The target is small ribosomal subunit protein uS9.

Target sequence: MTSSRQYFYGLGKRKTSIARTKLFPKGSGEVAINGHALKKYFSGMDSENAIAPLMLFAKENDFDVEAMVEGGGKSSQSDAVRLGISRALLLSDPEMRLELKRAGFLHRDPRIKERKKPGLKRARRAPQWQKR

Starting binder sequence: MTEEEKEEIEEKKKLYAEILKKYLSEEEAEELAENYAFMDVRYQQGDYSDEIVESIVKFYAKLFISDGESKEERKAKIAEFRKRIEKLRKEEE

The two are predicted to dock like this:
């Protein structure tokens, strides 16, 4: 039974941290990060942060999670896992999108979006004398 | 969806398709590239570096490759993925 379990895959990235996340439905709440138990790998708020999307829907005991994380520190890895779980949840139930987005679990980084804007953000009258 | 996001999706689709074609048929690679480009632009932070992007996209292909699978079994897995992405796209409209 367990050897052929279906799962939803979610990739999460935060800074240099990458989380390759498998979300298994009909689980018992088991979470493994790089082969370690959740609270053994993440401490304090990072352990709760990583699975926050499941807690948002009161489903932390309805899924199992396997995540392989790399790069960055534990805090950014925890954020990466959170996004990976969120993206996997979207595949399992697309109607979760609005609540995940409102909670901030699916946002694109607003700073990246603002950095893509031209340096002429100041005014429509982009004065040429400001070009040096 | 903004014009900037549409452009970003198209750019990522081309990049992902080139990488995926190393592991999948052209039809499979183009389909997965479109869907993962959408997911990564809409629900991911930032761009991947050149070194990381190949590793990530290679792994996207490996999710659909199984030992001993038929061509039809893989196509069905890819179609199921597309179906779930189409539901997300409808919410964007």
């Amino acid at each position: 039974m367990t050897s052929s379990r279906q799962y939803f895959y979610g990739l999460g990235k935060r800074k240099t941290s990458i989380a390759r996340t498998k979300l298994f439905p009909k689980g018992s709440g088991e979470v493994a990060i790089n082969g370690h138990a959740l609270k053994k790998y993440f401490s304090g708020m990072d352990s709760e942060n990583a699975i926050a999307p499941l807690m948002l829907f009161a489903k932390e005991n309805d899924f199992d999670v396997e995540a392989m994380v790399e790069g960055g520190g534990k805090s950014s890895q925890s954020d990466a896992v959170r996004l990976g779980i969120s993206r996997a949840l979207l595949l399992s139930d697309p109607e979760m999108r609005l609540e995940l987005k409102r909670a901030g679990f699916l946002h694109r980084d607003p700073r990246i979006k603002e950095r893509k804007k031209p340096g002429l953000k100041r005014a429509r009258r982009a004065p040429q004398w400001q070009k040096r | 969806m903004t014009e900037e996001e549409k452009e970003e999706i198209e750019e990522k689709k081309k990049l992902y398709a080139e990488i995926l074609k190393k592991y999948l048929s052209e039809e499979e690679a183009e389909e997965l590239a479109e869907n993962y480009a959408f997911m990564d632009v809409r629900y991911q932070q930032g761009d991947y570096s050149d070194e990381i992007v190949e590793s990530i996209v290679k792994f996207y292909a490996k999710l659909f490759i199984s030992d001993g699978e038929s061509k039809e079994e893989r196509k069905a897995k890819i179609a199921e993925f597309r179906k779930r992405i189409e539901k997300l796209r409808k919410e964007e409209e």

All structures, and every gain, loss or retention of binding, are computed rather than measured.

The first step introduces p.Gln44Gly into a loop of the starting binder, whose placement on the target is too uncertain to assign contacts to Gln44. With the mutation in place, the target is predicted to be engaged better. Gly44 lightly brushes target Leu83, Leu106, His107, Arg108 and Asp109, so removing the side chain may let the loop settle into a confined space. This variant becomes the reference, the best design so far and the basis for further mutation.

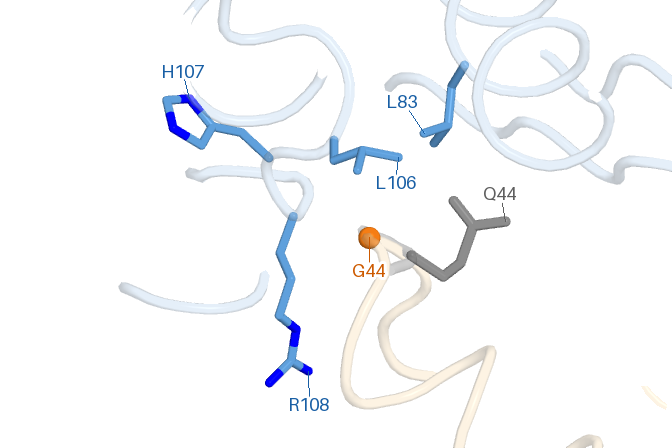
p.Gln44Gly, with the old binder laid onto the new pose, shows the old residue in gray, the new in orange and target Leu83, Leu106, His107 and Arg108 in blue. In every panel, a dashed line is a polar contact in that particular model; the text follows the consensus of the predictions, so the two can differ.

Next, p.Gly44Tyr puts an aromatic ring where glycine skims that same patch. Scoring it suggests poorer binding, and Gly44 stays. The variant cannot be placed reliably, which fits a position that lacks room for either tyrosine or glutamine, or that needs glycine's backbone flexibility.

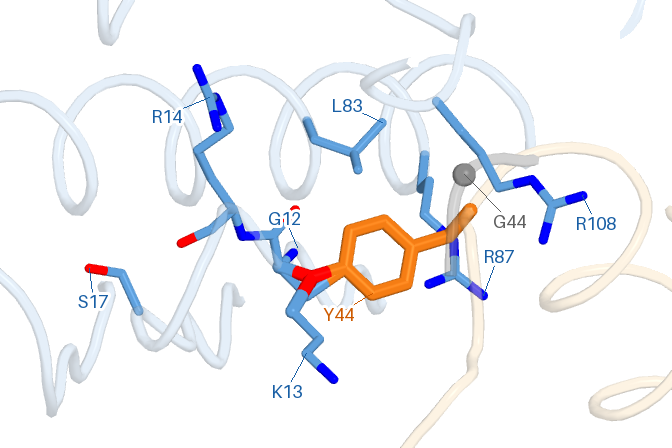
p.Gly44Tyr is shown with target residues including Lys13, Leu83, Arg87 and Arg108.

In helix 1, p.Lys14Gln replaces a lysine with no persistent target contact. In the prediction, this form performs on a par with the reference and is not kept. Gln14 also lacks a steady partner. Binder Tyr43 loses its packing against target Arg97, apparently at little cost.

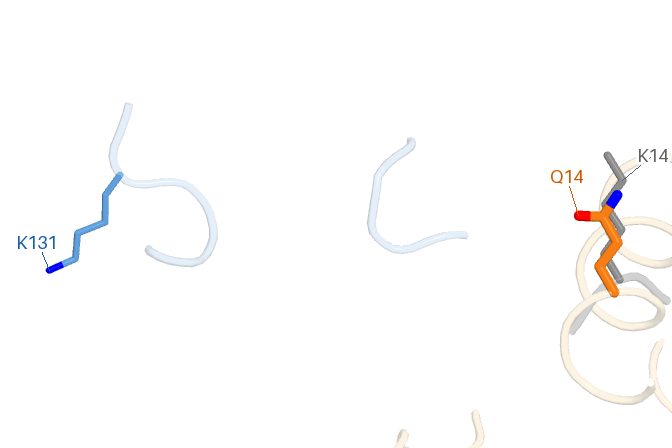
p.Lys14Gln is shown with target Lys131.

The mutation p.Tyr43Phe removes the hydroxyl from a helix 2 residue that rests against target Leu90, Arg97 and Leu106. With it in place, predicted engagement is far worse, and Tyr43 is retained. No dependable binding arrangement emerges. The hydroxyl appears to matter, perhaps by suiting the polar edge of this patch, although the packing contacts do not explain its role.

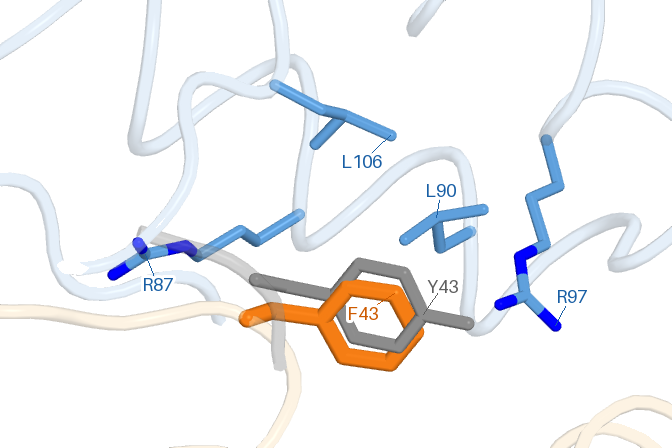
p.Tyr43Phe is shown with target Arg87, Leu90, Arg97 and Leu106.

In helix 3, p.Leu63Ala shortens a side chain lying against target Tyr9. Scoring suggests essentially unchanged binding, and the reference stands. Ala63 contacts target Tyr7 instead, so one aromatic neighbor may compensate for the other.

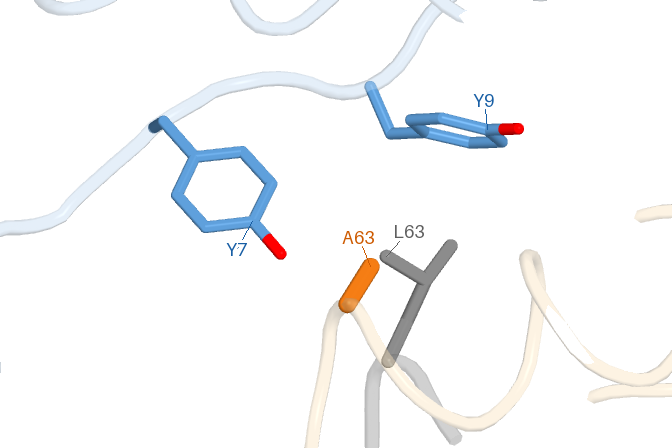
p.Leu63Ala is shown with target Tyr7 and Tyr9.

The next step, p.Asp40Gln, neutralizes a helix 2 residue that forms a salt bridge with target Arg87. This form is predicted to perform far worse than the reference and is set aside. Its position on the target becomes uncertain, probably because an amide cannot replace the carboxylate's attraction to arginine.

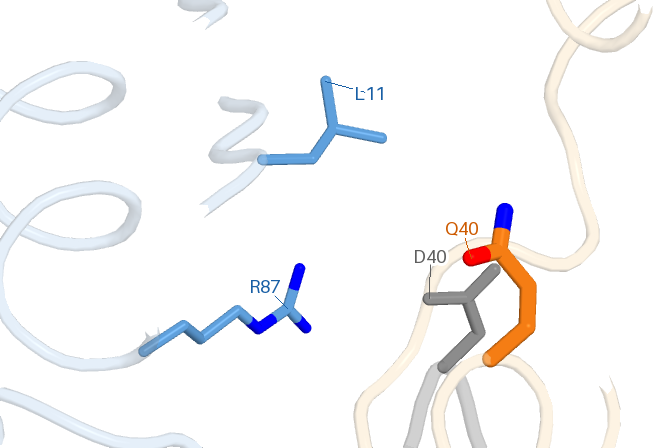
p.Asp40Gln is shown with target Leu11 and Arg87.

In the loop, p.Gln45Tyr replaces a glutamine that hydrogen-bonds to the backbone of target Leu11. With tyrosine in place, modelled engagement is worse, and Gln45 remains. The complex is too uncertain to assign new contacts, but the rigid, bulky ring may be hard to accommodate here.

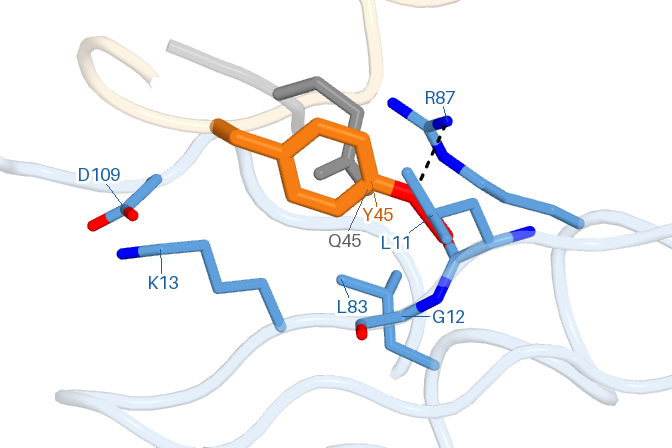
p.Gln45Tyr is shown with target residues including Leu11, Lys13, Leu83 and Arg87.

The mutation p.Phe59Asp exchanges a helix 3 ring resting against target Tyr9 for a short acidic side chain. Scoring suggests far better binding, and the variant becomes the reference. Asp59 forms a salt bridge with target Arg20, a pairing that likely suits this spot better than aromatic packing. Other shifts may contribute: binder Tyr43 gains contact with target Arg87, while binder Gln45 meets target Leu83 and moves its hydrogen bond from the target backbone at Leu11 to that at His107.

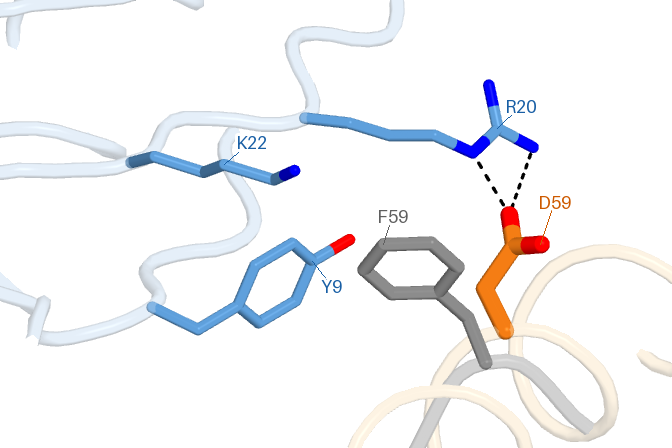
p.Phe59Asp is shown with target Tyr9, Arg20 and Lys22.

In helix 2, p.Arg42Thr removes a positive charge lying close to target Lys101. The resulting form is predicted to outperform the reference and replaces it. Thr42 has no lasting target contact, so relief of charge repulsion is a plausible cause. Binder Glu92 now forms a salt bridge with that lysine, while binder Gln45 loses its contacts with target Leu83 and the His107 backbone.

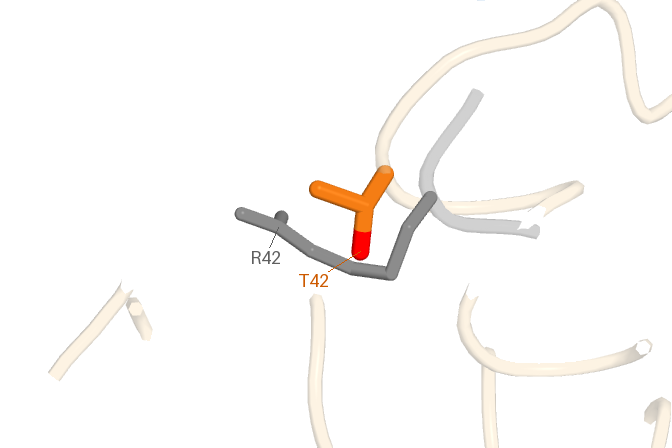
p.Arg42Thr is shown with no target residue close enough to be drawn.

The step p.Tyr43Phe + p.Ile85Met alters both the tyrosine seated against target Arg87, Leu90, Arg97 and Leu106 and a helix 4 residue grazing target Leu91. With the pair in place, the target is predicted to be engaged far worse, and neither is kept. Both new residues preserve those contacts, and binder Arg84 gains one with target Pro94, so the contacts do not explain the decline. The earlier result for p.Tyr43Phe alone points to the missing hydroxyl, while the effect of Met85 is unresolved.

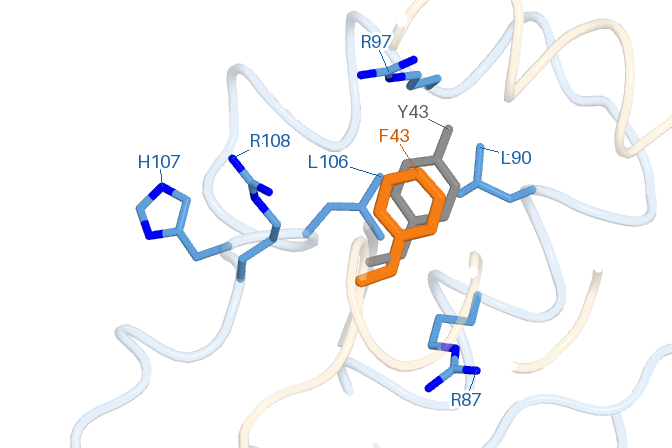
p.Tyr43Phe is shown with target Arg87, Leu90, Arg97, Leu106, His107 and Arg108.

Next, p.Asp40Trp substitutes a large aromatic group for the salt-bridge partner of target Arg87. Scoring suggests far poorer binding, and Asp40 stays. The model finds no convincing placement. Since glutamine and tryptophan both fare badly, loss of the negative charge is the simplest shared explanation.

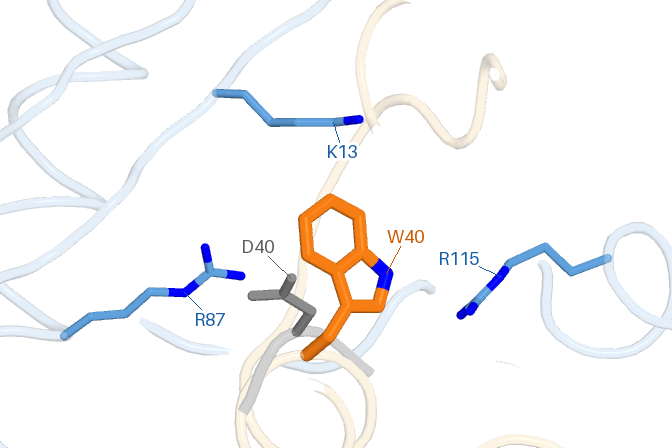
p.Asp40Trp is shown with target Lys13, Arg87 and Arg115.

In helix 3, p.Ser55Asp changes a serine hydrogen-bonded to target Arg20. The computed performance of this form matches the reference, which is retained. Asp55 makes only marginal contact with that arginine. Another acid may add little where binder Asp59 already supplies a countercharge.

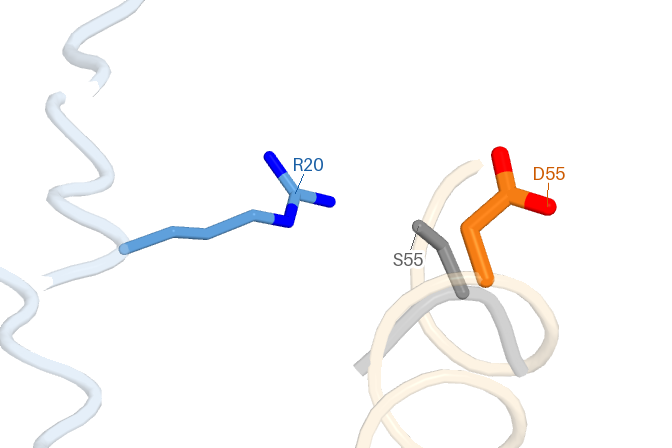
p.Ser55Asp is shown with target Arg20.

The step p.Gln45Gly + p.Ile65Val changes two loop residues: Gln45 now lies against target Lys13, whereas Ile65 has no stable partner. With both mutations in place, predicted engagement is about as good as before, and neither is carried forward. Gly45 just reaches target Arg87, Val65 makes no regular contact, and binder Lys87 gains a salt bridge with target Glu95. The glutamine seems dispensable in this combination, consistent with bulk being the difficulty for Tyr45.

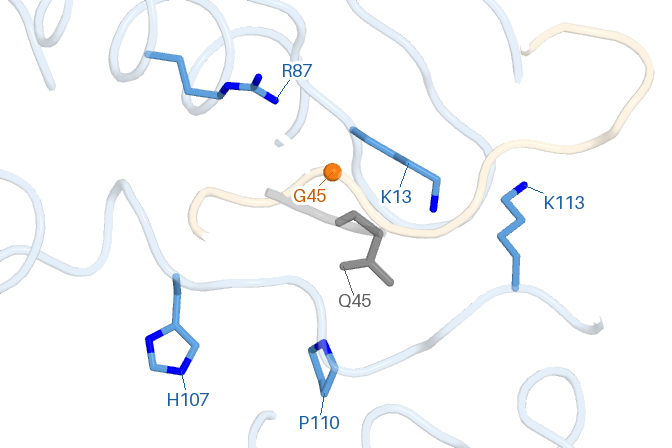
p.Gln45Gly is shown with target residues including Lys13, Arg87 and His107.

In p.Glu11Leu + p.Leu63Val, the helix 1 glutamate being replaced has no sustained target contact, while the helix 3 leucine sits against target Tyr7 and Tyr9. Scoring the pair suggests better binding, and both enter the reference. Val63 keeps the tyrosine contacts, Leu11 finds no steady partner, and binder Glu92 gains a salt bridge with target Arg108. A subtle change in fit or helix packing may be responsible, but neither mutation can be credited separately.

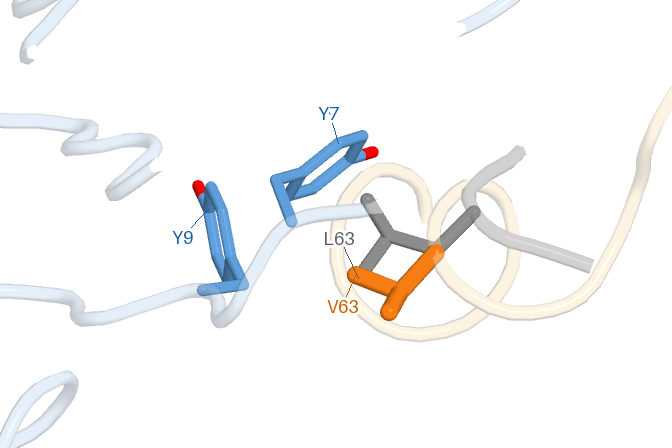
p.Leu63Val is shown with target Tyr7 and Tyr9.

In helix 4, p.Arg84Trp replaces an arginine that hydrogen-bonds to the backbone of target Leu91 and Ser92. This form is predicted to perform far worse than the reference and is dropped. Trp84 leans against target Pro94 without making those bonds. Nonpolar contact probably cannot make up for arginine's ability to donate hydrogen bonds to neighboring carbonyls at the end of a target helix.

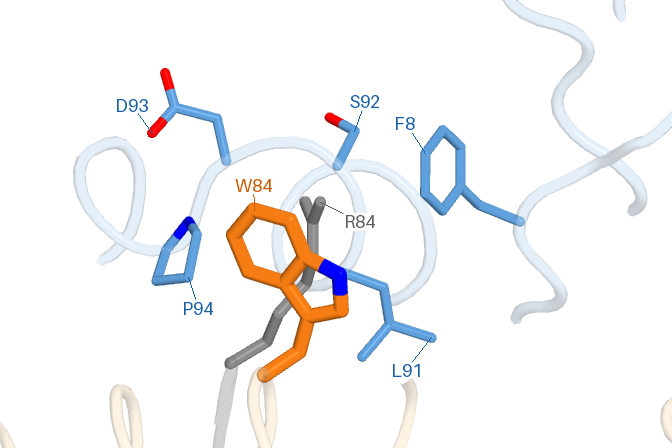
p.Arg84Trp is shown with target Phe8, Leu91, Ser92, Asp93 and Pro94.

The step p.Tyr60Phe + p.Lys62Met alters helix 3, where Tyr60 lies against target Tyr9 and Leu11 and Lys62 grazes target Tyr7. With both in place, the target is predicted to be engaged far worse, and the reference is unchanged. The variant has no well-defined position on the target. Loss of the tyrosine hydroxyl, the lysine charge or both could be the cause.

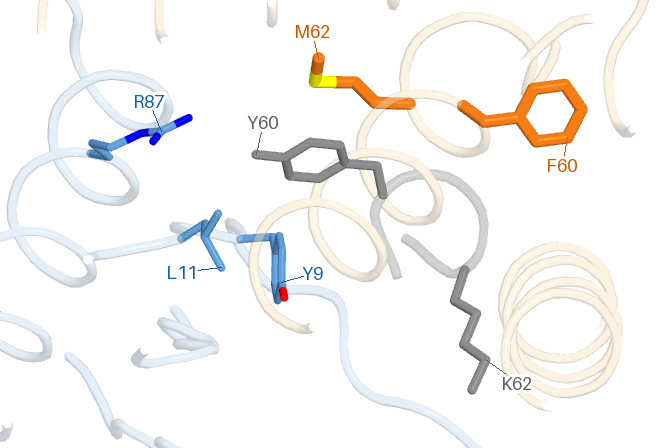
p.Tyr60Phe + p.Lys62Met is shown with target Tyr9, Leu11 and Arg87, with the variant laid onto the earlier design's pose.

The best design of the series carries p.Glu11Leu + p.Arg42Thr + p.Gln44Gly + p.Phe59Asp + p.Leu63Val. It is predicted to bind far better than the starting binder, and its interface is modelled with confidence.

Final binder sequence: MTEEEKEEIELKKKLYAEILKKYLSEEEAEELAENYAFMDVTYGQGDYSDEIVESIVKDYAKVFISDGESKEERKAKIAEFRKRIEKLRKEEE

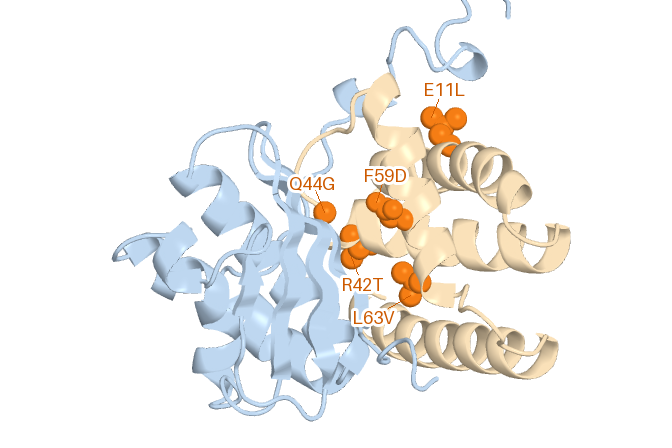
The whole final complex shows the target in pale blue and the binder in pale orange, with side chains that differ from the start as orange spheres.

The predictions favor a binder that meets this basic target with well-placed acids. Binder Asp40 pairs with target Arg87 and binder Asp59 with target Arg20, and the uncharged alternatives examined at these positions fare far worse. Further salt bridges, not probed by mutation, join binder Glu5 to target Arg108, binder Glu8 to target Arg115, binder Glu91 to target Arg97, and binder Glu92 to target Arg97, Lys101 and Arg108.

Around those charges, the favored binder has tyrosine at 43 against target Arg87, Leu90 and Leu106, glycine at 44, and arginine at 84 to bond with the target backbone. Binder Tyr60, against target Tyr9 and Leu11, is best kept along with binder Lys62, although their contributions are not separated. Binder position 63 accepts nonpolar side chains of several sizes beside target Tyr7 and Tyr9, and position 55 accepts serine or aspartate. The predictions argue against aromatic bulk at binder positions 44 and 45, a positive charge at 42, phenylalanine at 43, and trading the polar interactions at 40 or 84 for hydrophobic bulk.